# A nanobody against an Actinomycetota plasmid stabilization protein

This site asks a binder to cover nonpolar side chains while accommodating the charged and polar groups around them. On the target, a plasmid stabilization protein from Actinomycetota, the surface is formed mainly by helices rich in arginine and lysine, beside a strand with backbone groups available for hydrogen bonding.

Target sequence: MPERITSYHVEFTSKARKQLKKFDRFDARIIVTWIQKNLEGCEDPRALGKGLTSNRSGEWRYRVGSYRILAYIHDQKVTIEVFAIGHRKDIYDA

Starting nanobody: EVQLVESGGGLVQPGRSLTLSCAASGFVNILSTMGWYRQAPGKQRELVAAIYQRRTNYADSVKGRFTISRDNAKNSIYLQMNSLRPEDTALYYCALEFVSSVSLPVGDVDYWGQGTQVTVSS

Predicted structure:
């Protein structure tokens, strides 16, 4: 049987990039390190985190300490599009 | 902190090749975009090439002649410049965007190098 590897790539929206730049450098490094370890190049972007409610269908949420990462998973483009990052309190308020 | 140091510029004849290097120090991650810009005298700084992981973007004027590459272990990017023309004469800058968009228009660059001069003349 031929071996097949499907690998997802991470992109950030302009909003998510701006949010990440507002965090202190230590937290930003923790979040980015987690993303590159767990999401970039992964075969199953849904193996971690959970899907959001039906009123936000197609969105996925990941947890990194007290921070949350919101993403759209685009299976046809094999891409994880991070569209928001924030403290759990701020993400739930939005 | 990220610092970017370019090297490899010089004076070359038309049709020859050069390789530019840019080494990044400090916290650099694989989710960053790195790239090359250039600025000729009296002109605006323009994107030459950008790389995000395996995705590349080139200015139309350099497609087929220039190749960008990235070595994540060394936190470095390279620009192989073939078939150089006098209009390629410029100060070449390394640029880094901390976390990517896949395109690199100027305005989202977070760190710039000081530049390396490329001069193409007879």
């Amino acid at each position: 049987m031929p071996e097949r590897i499907t690998s997802y790539h991470v992109e950030f929206t302009s909003k998510a990039r701006k949010q990440l730049k507002k965090f202190d450098r230590f937290d930003a490094r923790i979040i980015v390190t987690w993303i590159q370890k767990n999401l970039e190049g992964c075969e199953d972007p849904r193996a971690l985190g959970k899907g959001l409610t039906s009123n936000r269908s197609g969105e996925w949420r990941y947890r990194v300490g007290s921070y949350r990462i919101l993403a759209y998973i685009h299976d046809q483009k094999v891409t994880i599009e991070v569209f928001a990052i924030g403290h759990r309190k701020d993400i739930y308020d939005a | 902190e990220v610092q970017l140091v370019e090297s490899g510029g010089g004076l070359v004849q038309p049709g020859r090749s050069l390789t530019l290097s840019c080494a990044a120090s400090g916290f650099v991650n694989i989710l960053s975009t790195m790239g090359w810009y250039r600025q000729a005298p009296g002109k605006q700084r323009e994107l030459v090439a950008a790389i995000y992981q395996r995705r590349t973007n080139y200015a139309d004027s350099v497609k087929g002649r220039f190749t960008i590459s990235r070595d994540n272990a060394k936190n470095s990017i390279y620009l192989q410049m073939n078939s150089l023309r006098p209009e390629d004469t410029a100060l070449y800058y390394c640029a880094l965007e901390f976390v990517s968009s896949v395109s690199l228009p100027v305005g989202d660059v977070d760190y710039w190098g000081q530049g390396t001069q490329v001069t193409v003349s007879s």

Both the structures and the verdicts on whether an edit strengthens, weakens or maintains binding come from computation, not measurement. Each variant is made from, and compared with, the best nanobody so far, called the working design. Residues are numbered sequentially along each chain.

## Variant 1

Leucine 31 to histidine, aspartate 108 to glutamine and aspartate 110 to tryptophan together give a large predicted loss. In CDR1, Leu31 lies against target Phe12, Ile35, Gln36 and Glu40, while the two CDR3 aspartates pair with target Arg17 and Lys21. The variant cannot be placed reliably, but making a packed side chain polar while removing two salt bridges plausibly explains the loss.

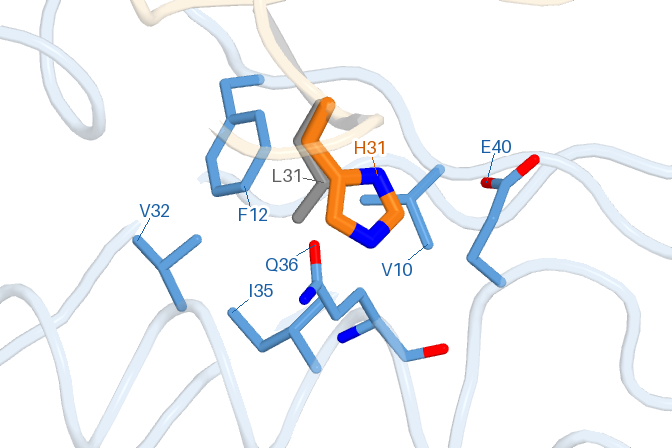
Leucine 31 to histidine, laid onto the earlier pose, near target Phe12, Ile35 and Glu40, with the old side chain gray, the new orange and target residues blue. These views use one predicted model apiece and draw its polar contacts as dashes; some don't hold up in repeat predictions, and the text doesn't count them.

## Variant 2

With tyrosine 52 to arginine and valine 99 to glutamine, predicted affinity decreases sharply. Tyr52 in CDR2 hydrogen-bonds to the backbone of target Val10, and Val99 in CDR3 nestles against target Phe12, Arg17 and Leu20. No dependable structure emerges, though an amide probably suits that largely nonpolar patch poorly.

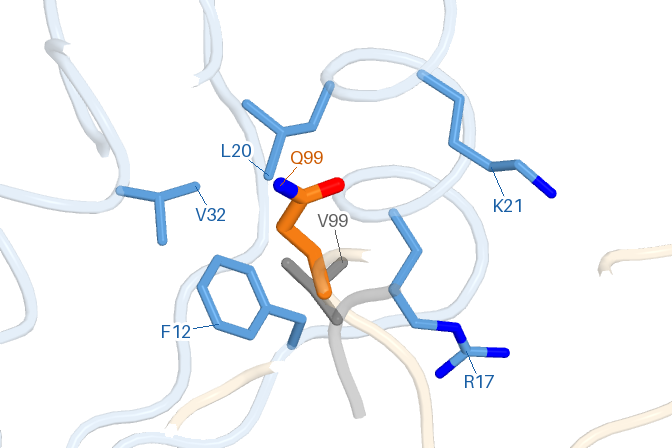
Valine 99 to glutamine beside target Phe12, Arg17 and Leu20.

## Variant 3

Changing phenylalanine 27 to lysine and glutamine 53 to lysine is predicted to destabilize the complex. Phe27 in CDR1 rests on target Arg29, and Gln53 in CDR2 hydrogen-bonds to target Glu40. Lys27 might repel that arginine, but the new arrangement is uncertain.

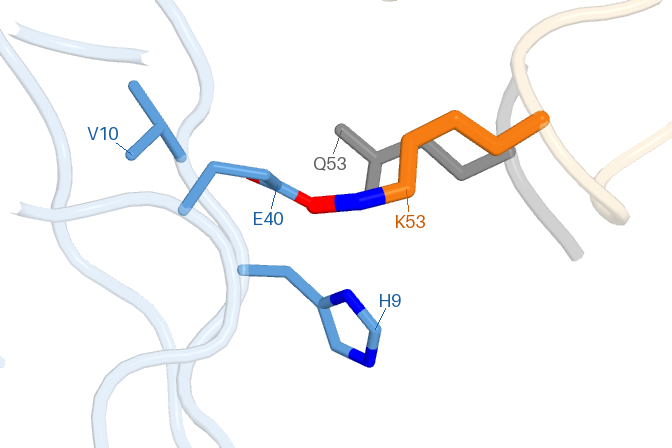
Glutamine 53 to lysine near target His9, Val10 and Glu40.

## Variant 4

Arginine 54 to glycine with arginine 55 to serine leaves predicted affinity about unchanged, and the pair is not kept. In CDR2, position 54 makes no steady contact either way. Arg55 reaches target His9, Glu11 and Thr79, and serine gives up all of these, so even the salt bridge to Glu11 appears dispensable.

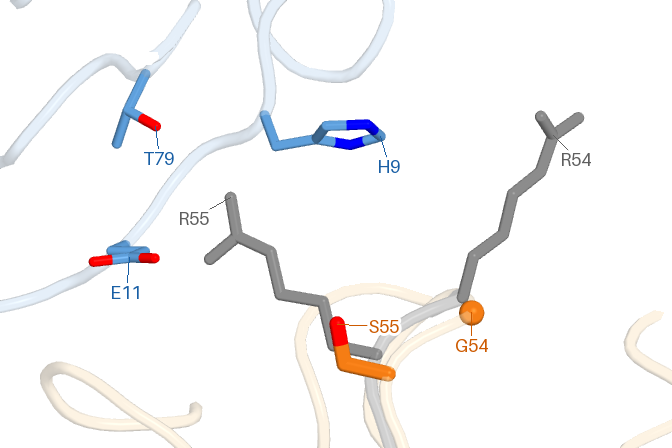
Arginine 54 to glycine and arginine 55 to serine, with target His9, Glu11 and Thr79.

## Variant 5

The combination of arginine 55 to lysine, phenylalanine 98 to methionine and serine 100 to glutamate is inferior by the score. In CDR3, Phe98 covers target Leu20 and Val32, and Ser100 pairs backbone to backbone with target Phe12. Losing the ring or adding a charge could disturb this region, but without a trustworthy pose the cause stays open.

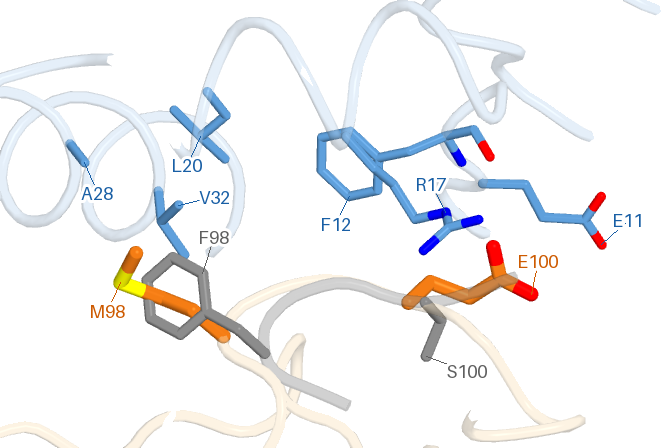
Phenylalanine 98 to methionine and serine 100 to glutamate near target Phe12, Leu20 and Val32.

## Variant 6

A predicted loss follows isoleucine 30 to tyrosine, valine 99 to tyrosine and serine 100 to glutamine. Ile30 in CDR1 sits against target Gln36 and Glu40, its backbone hydrogen-bonding to the glutamine. All the replacements are larger, so crowding is plausible, although their contacts cannot be assigned.

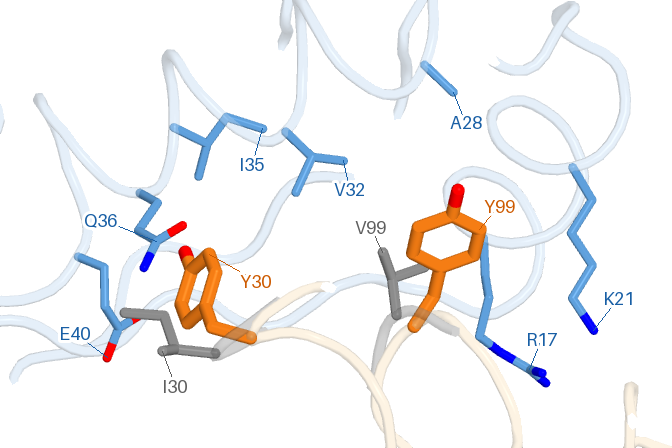
Valine 99 to tyrosine and isoleucine 30 to tyrosine, with target Arg17, Val32 and Gln36.

## Variant 7

Glutamate 97 to aspartate, phenylalanine 98 to methionine and valine 99 to glutamine are predicted to destabilize the complex severely. This CDR3 stretch combines a salt bridge from Glu97 to target Arg17 with nonpolar packing. The variant's pose is unresolved. Both variants containing Gln99 fare very badly, which casts suspicion on it without isolating it.

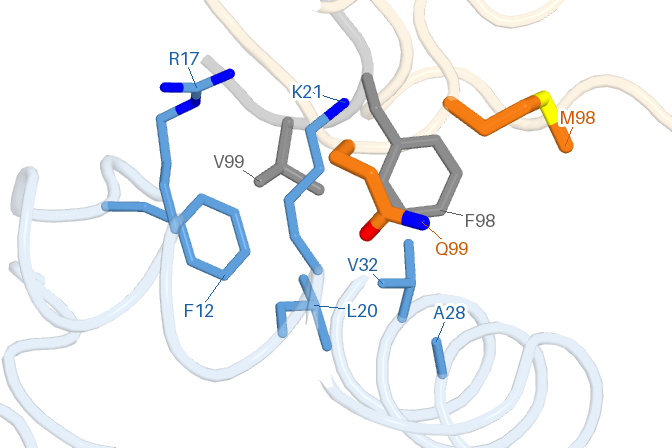
Valine 99 to glutamine and phenylalanine 98 to methionine near target Phe12, Leu20 and Val32.

## Variant 8

Serine 100 to glycine gives a predicted gain and enters the working design. The backbone hydrogen bond to target Phe12 disappears, and glycine only grazes that residue and Arg17. Binder Gln53 also stops packing against target Glu40. However, target Lys21 gains a salt bridge with binder Glu97 and a hydrogen bond to the backbone of binder Asp108. Glycine's small size and flexibility may let CDR3 settle against the helix.

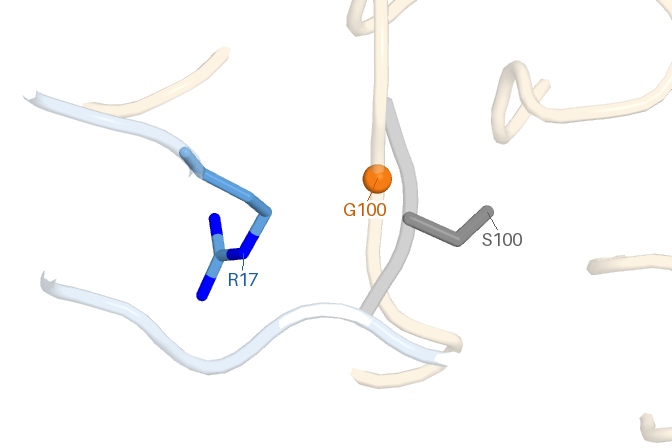
Serine 100 to glycine beside target Arg17.

## Variant 9

With glutamine 53 to arginine and serine 101 to tyrosine, predicted affinity decreases. Where Gln53 hydrogen-bonds to target His9 and Glu40, arginine forms salt bridges with target Glu11 and Glu40 and bonds to the Val10 backbone. Tyr101 in CDR3 leans on target Arg17, which serine hardly reaches. Yet binder Leu31 loses its packing against target Ile35, Gln36 and Glu40, which may outweigh these additions.

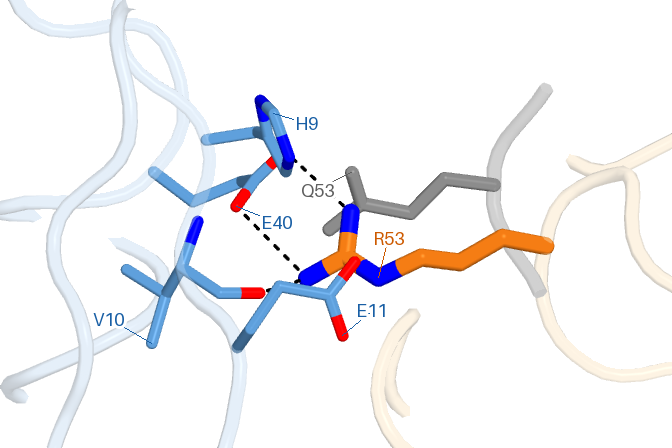
Glutamine 53 to arginine among target His9, Val10, Glu11 and Glu40.

## Variant 10

Asparagine 29 to threonine with aspartate 108 to tryptophan is superior by the score, and both edits are carried forward. Position 29 in CDR1 keeps touching target Val32. Trp108 trades the salt bridge for broad packing across target Ser14, Arg17, Lys18 and Lys21, retaining its backbone hydrogen bond. Binder Phe27 now reaches target Val32, and the backbone of binder Ser103 bonds to target Arg17. Aromatic rings can lie well along long basic side chains, but this comparison cannot apportion the gain.

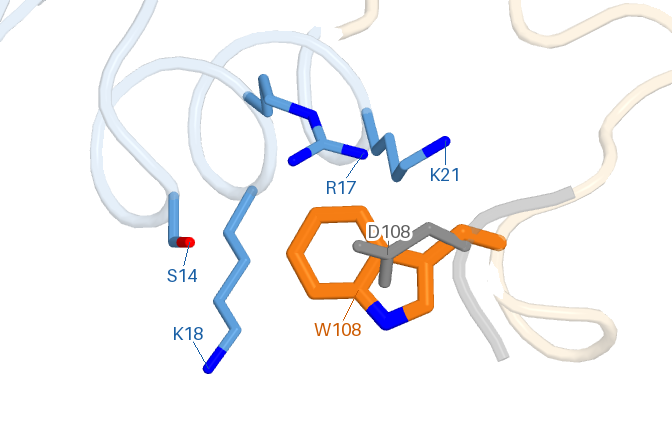
Aspartate 108 to tryptophan beside target Ser14, Arg17, Lys18 and Lys21.

## Variant 11

Tyrosine 52 to valine brings a predicted loss. Valine, short and lacking a hydroxyl, forfeits the hydrogen bond to the target Val10 backbone and finds no lasting contact. Other contacts also vanish, including the salt bridge from binder Glu1 to target Arg25, so the cost may extend beyond one bond.

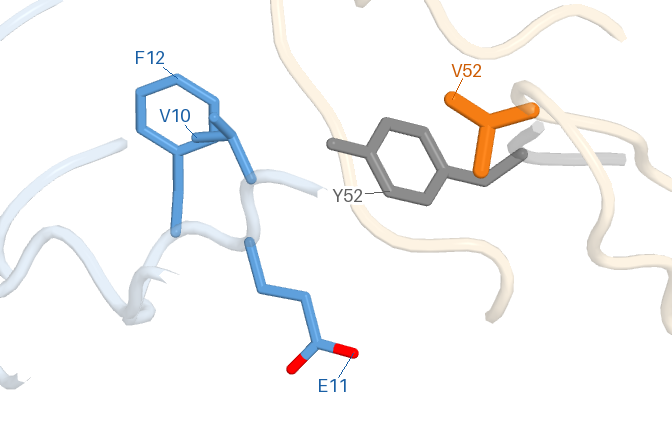
Tyrosine 52 to valine near target Val10, Glu11 and Phe12.

## Variant 12

Arginine 55 to leucine with glycine 100 to leucine is far inferior by the score. Leu55 cannot keep the salt bridge to target Glu11, and the variant has no convincing placement. Since variant 4 tolerates losing Arg55, the likelier culprit is bulk at position 100, close to target Phe12 and Arg17.

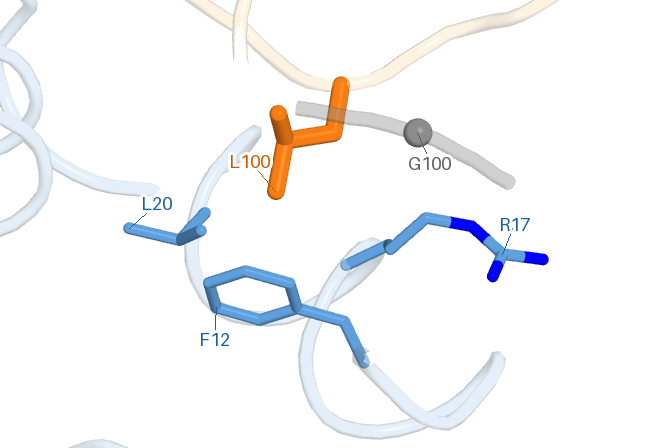
Glycine 100 to leucine near target Phe12, Arg17 and Leu20.

## Variant 13

Reverting tryptophan 108 to aspartate is roughly neutral by the score, so the working design retains tryptophan. The salt bridge to target Arg17 returns in place of the broad packing, and the residue's backbone still bonds to target Lys21. Charge pairing and aromatic packing seem comparable here, so tryptophan alone is unlikely to explain variant 10.

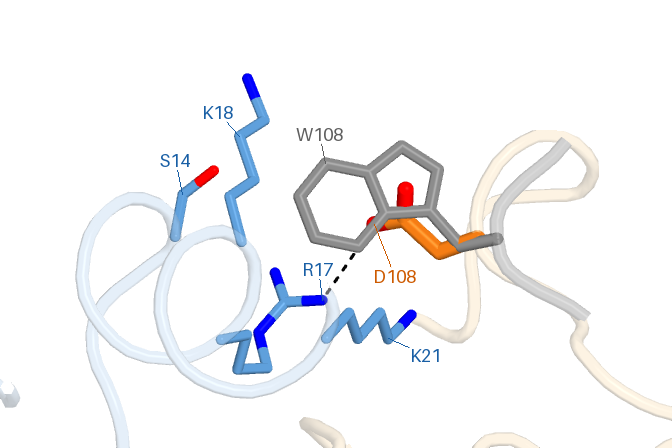
Tryptophan 108 to aspartate beside target Ser14, Arg17, Lys18 and Lys21.

## Variant 14

Leucine 31 to methionine is predicted to destabilize the complex. Methionine keeps contact with target Val10, Phe12, Val32 and Glu40 but lets go of Ile35 and Gln36. A slender, flexible chain probably fills this pocket less well than a broader one.

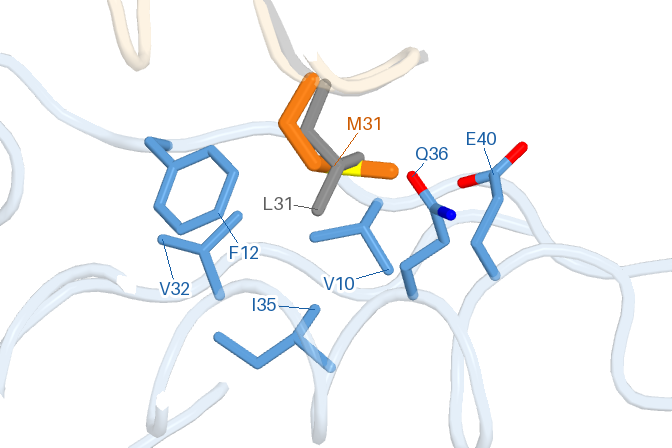
Leucine 31 to methionine among target Phe12, Val32, Ile35 and Gln36.

## Variant 15

Threonine 29 to isoleucine produces a large predicted loss. Threonine rests on target Val32, whereas isoleucine merely brushes target Gln36. CDR1 appears to shift: the backbone hydrogen bond to that glutamine passes from binder Ile30 to Val28, and binder Glu1 and Tyr52 lose their polar contacts. The loop may need a small polar residue here to hold its position.

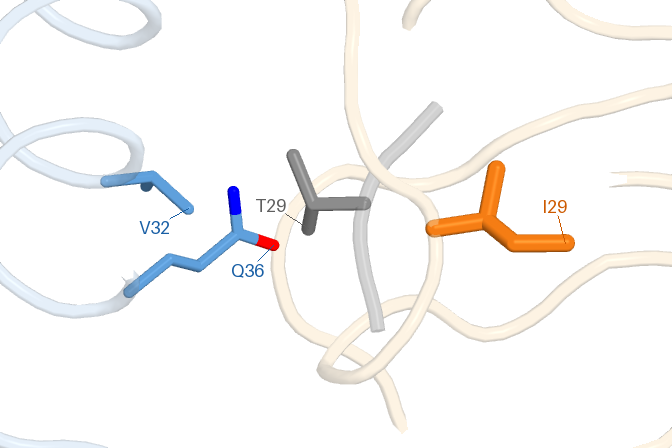
Threonine 29 to isoleucine near target Val32 and Gln36.

## Variant 16

With threonine 29 to asparagine, leucine 31 to phenylalanine and serine 101 to threonine, predicted affinity increases, and all three join the working design. Asn29 and Phe31 touch the same target residues as their predecessors, while Thr101 packs against target Arg17 instead of hydrogen-bonding to it. The backbone of binder Val99 gains a bond to that arginine, although binder Tyr52 and Gln53 lose hydrogen bonds. The ring may fill its pocket more fully, but no edit is isolated.

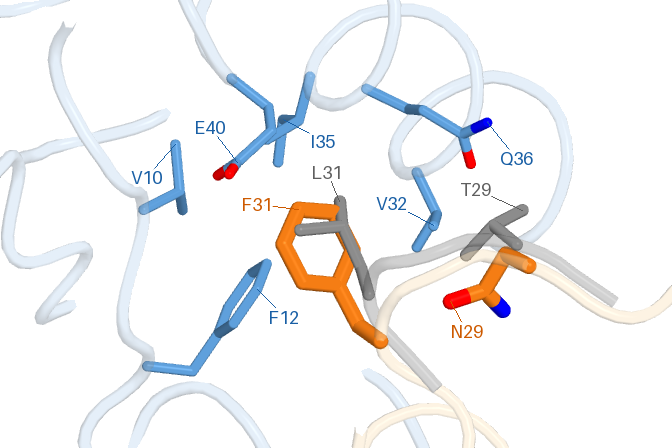
Leucine 31 to phenylalanine and threonine 29 to asparagine, with target Phe12, Val32 and Ile35.

## Variant 17

Phenylalanine 27 to glutamine, phenylalanine 31 to tyrosine and glutamine 53 to leucine amount to a predicted loss. Gln27 still meets target Arg29, Tyr31 keeps its packing and adds a hydrogen bond to target Glu40, and Leu53 loses only a glancing contact with target His9. These contacts do not explain the result.

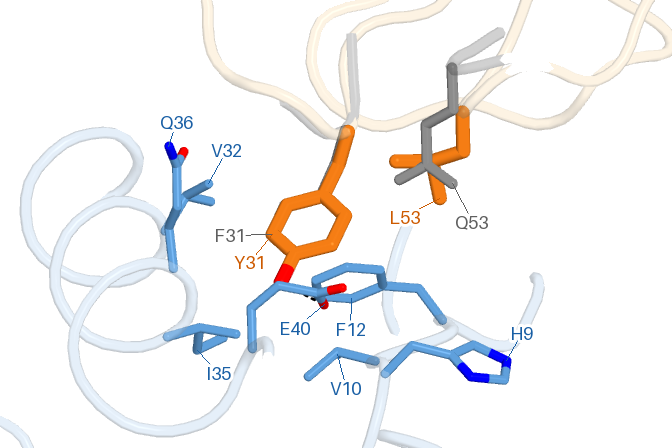
Phenylalanine 31 to tyrosine and glutamine 53 to leucine near target His9, Phe12 and Glu40.

## What this target wants

Variant 16 is the best overall, far superior to the start by the score, and its interface is modelled with confidence. It differs from the start in carrying Phe31, Gly100, Thr101 and Trp108.

Final nanobody: EVQLVESGGGLVQPGRSLTLSCAASGFVNIFSTMGWYRQAPGKQRELVAAIYQRRTNYADSVKGRFTISRDNAKNSIYLQMNSLRPEDTALYYCALEFVGTVSLPVGWVDYWGQGTQVTVSS

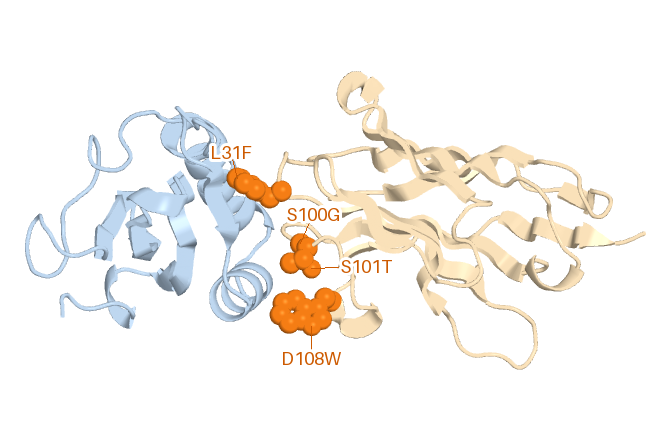
The final complex, with the target pale blue, the nanobody pale orange and side chains that differ from the start as orange spheres.

The predictions favor a hydrophobic core built from CDR1 and CDR3. Binder Phe31 occupies the pocket around target Val10, Phe12, Val32 and Ile35, flanked by binder Ile30 on target Gln36. Binder Phe98 and Val99 together cover target Phe12, Leu20, Ala28 and Val32. Beside this core, the favored binder residues are small: asparagine or threonine at 29 and glycine at 100.

At the basic rim, binder Glu97 pairs with target Arg17 and Lys21, binder Asp110 also engages that lysine, and binder Phe27 rests on target Arg29. Binder position 108 accepts tryptophan or aspartate. In CDR2, tyrosine is preferred over valine at 52, while the arginines at 54 and 55 appear optional.

The predictions argue against isoleucine at 29 and methionine at 31 and, less certainly because the edits come in groups, against polar or bulky replacements at 99 and 100. Added salt bridges or hydrogen bonds do not ensure a predicted gain, particularly when core packing is lost.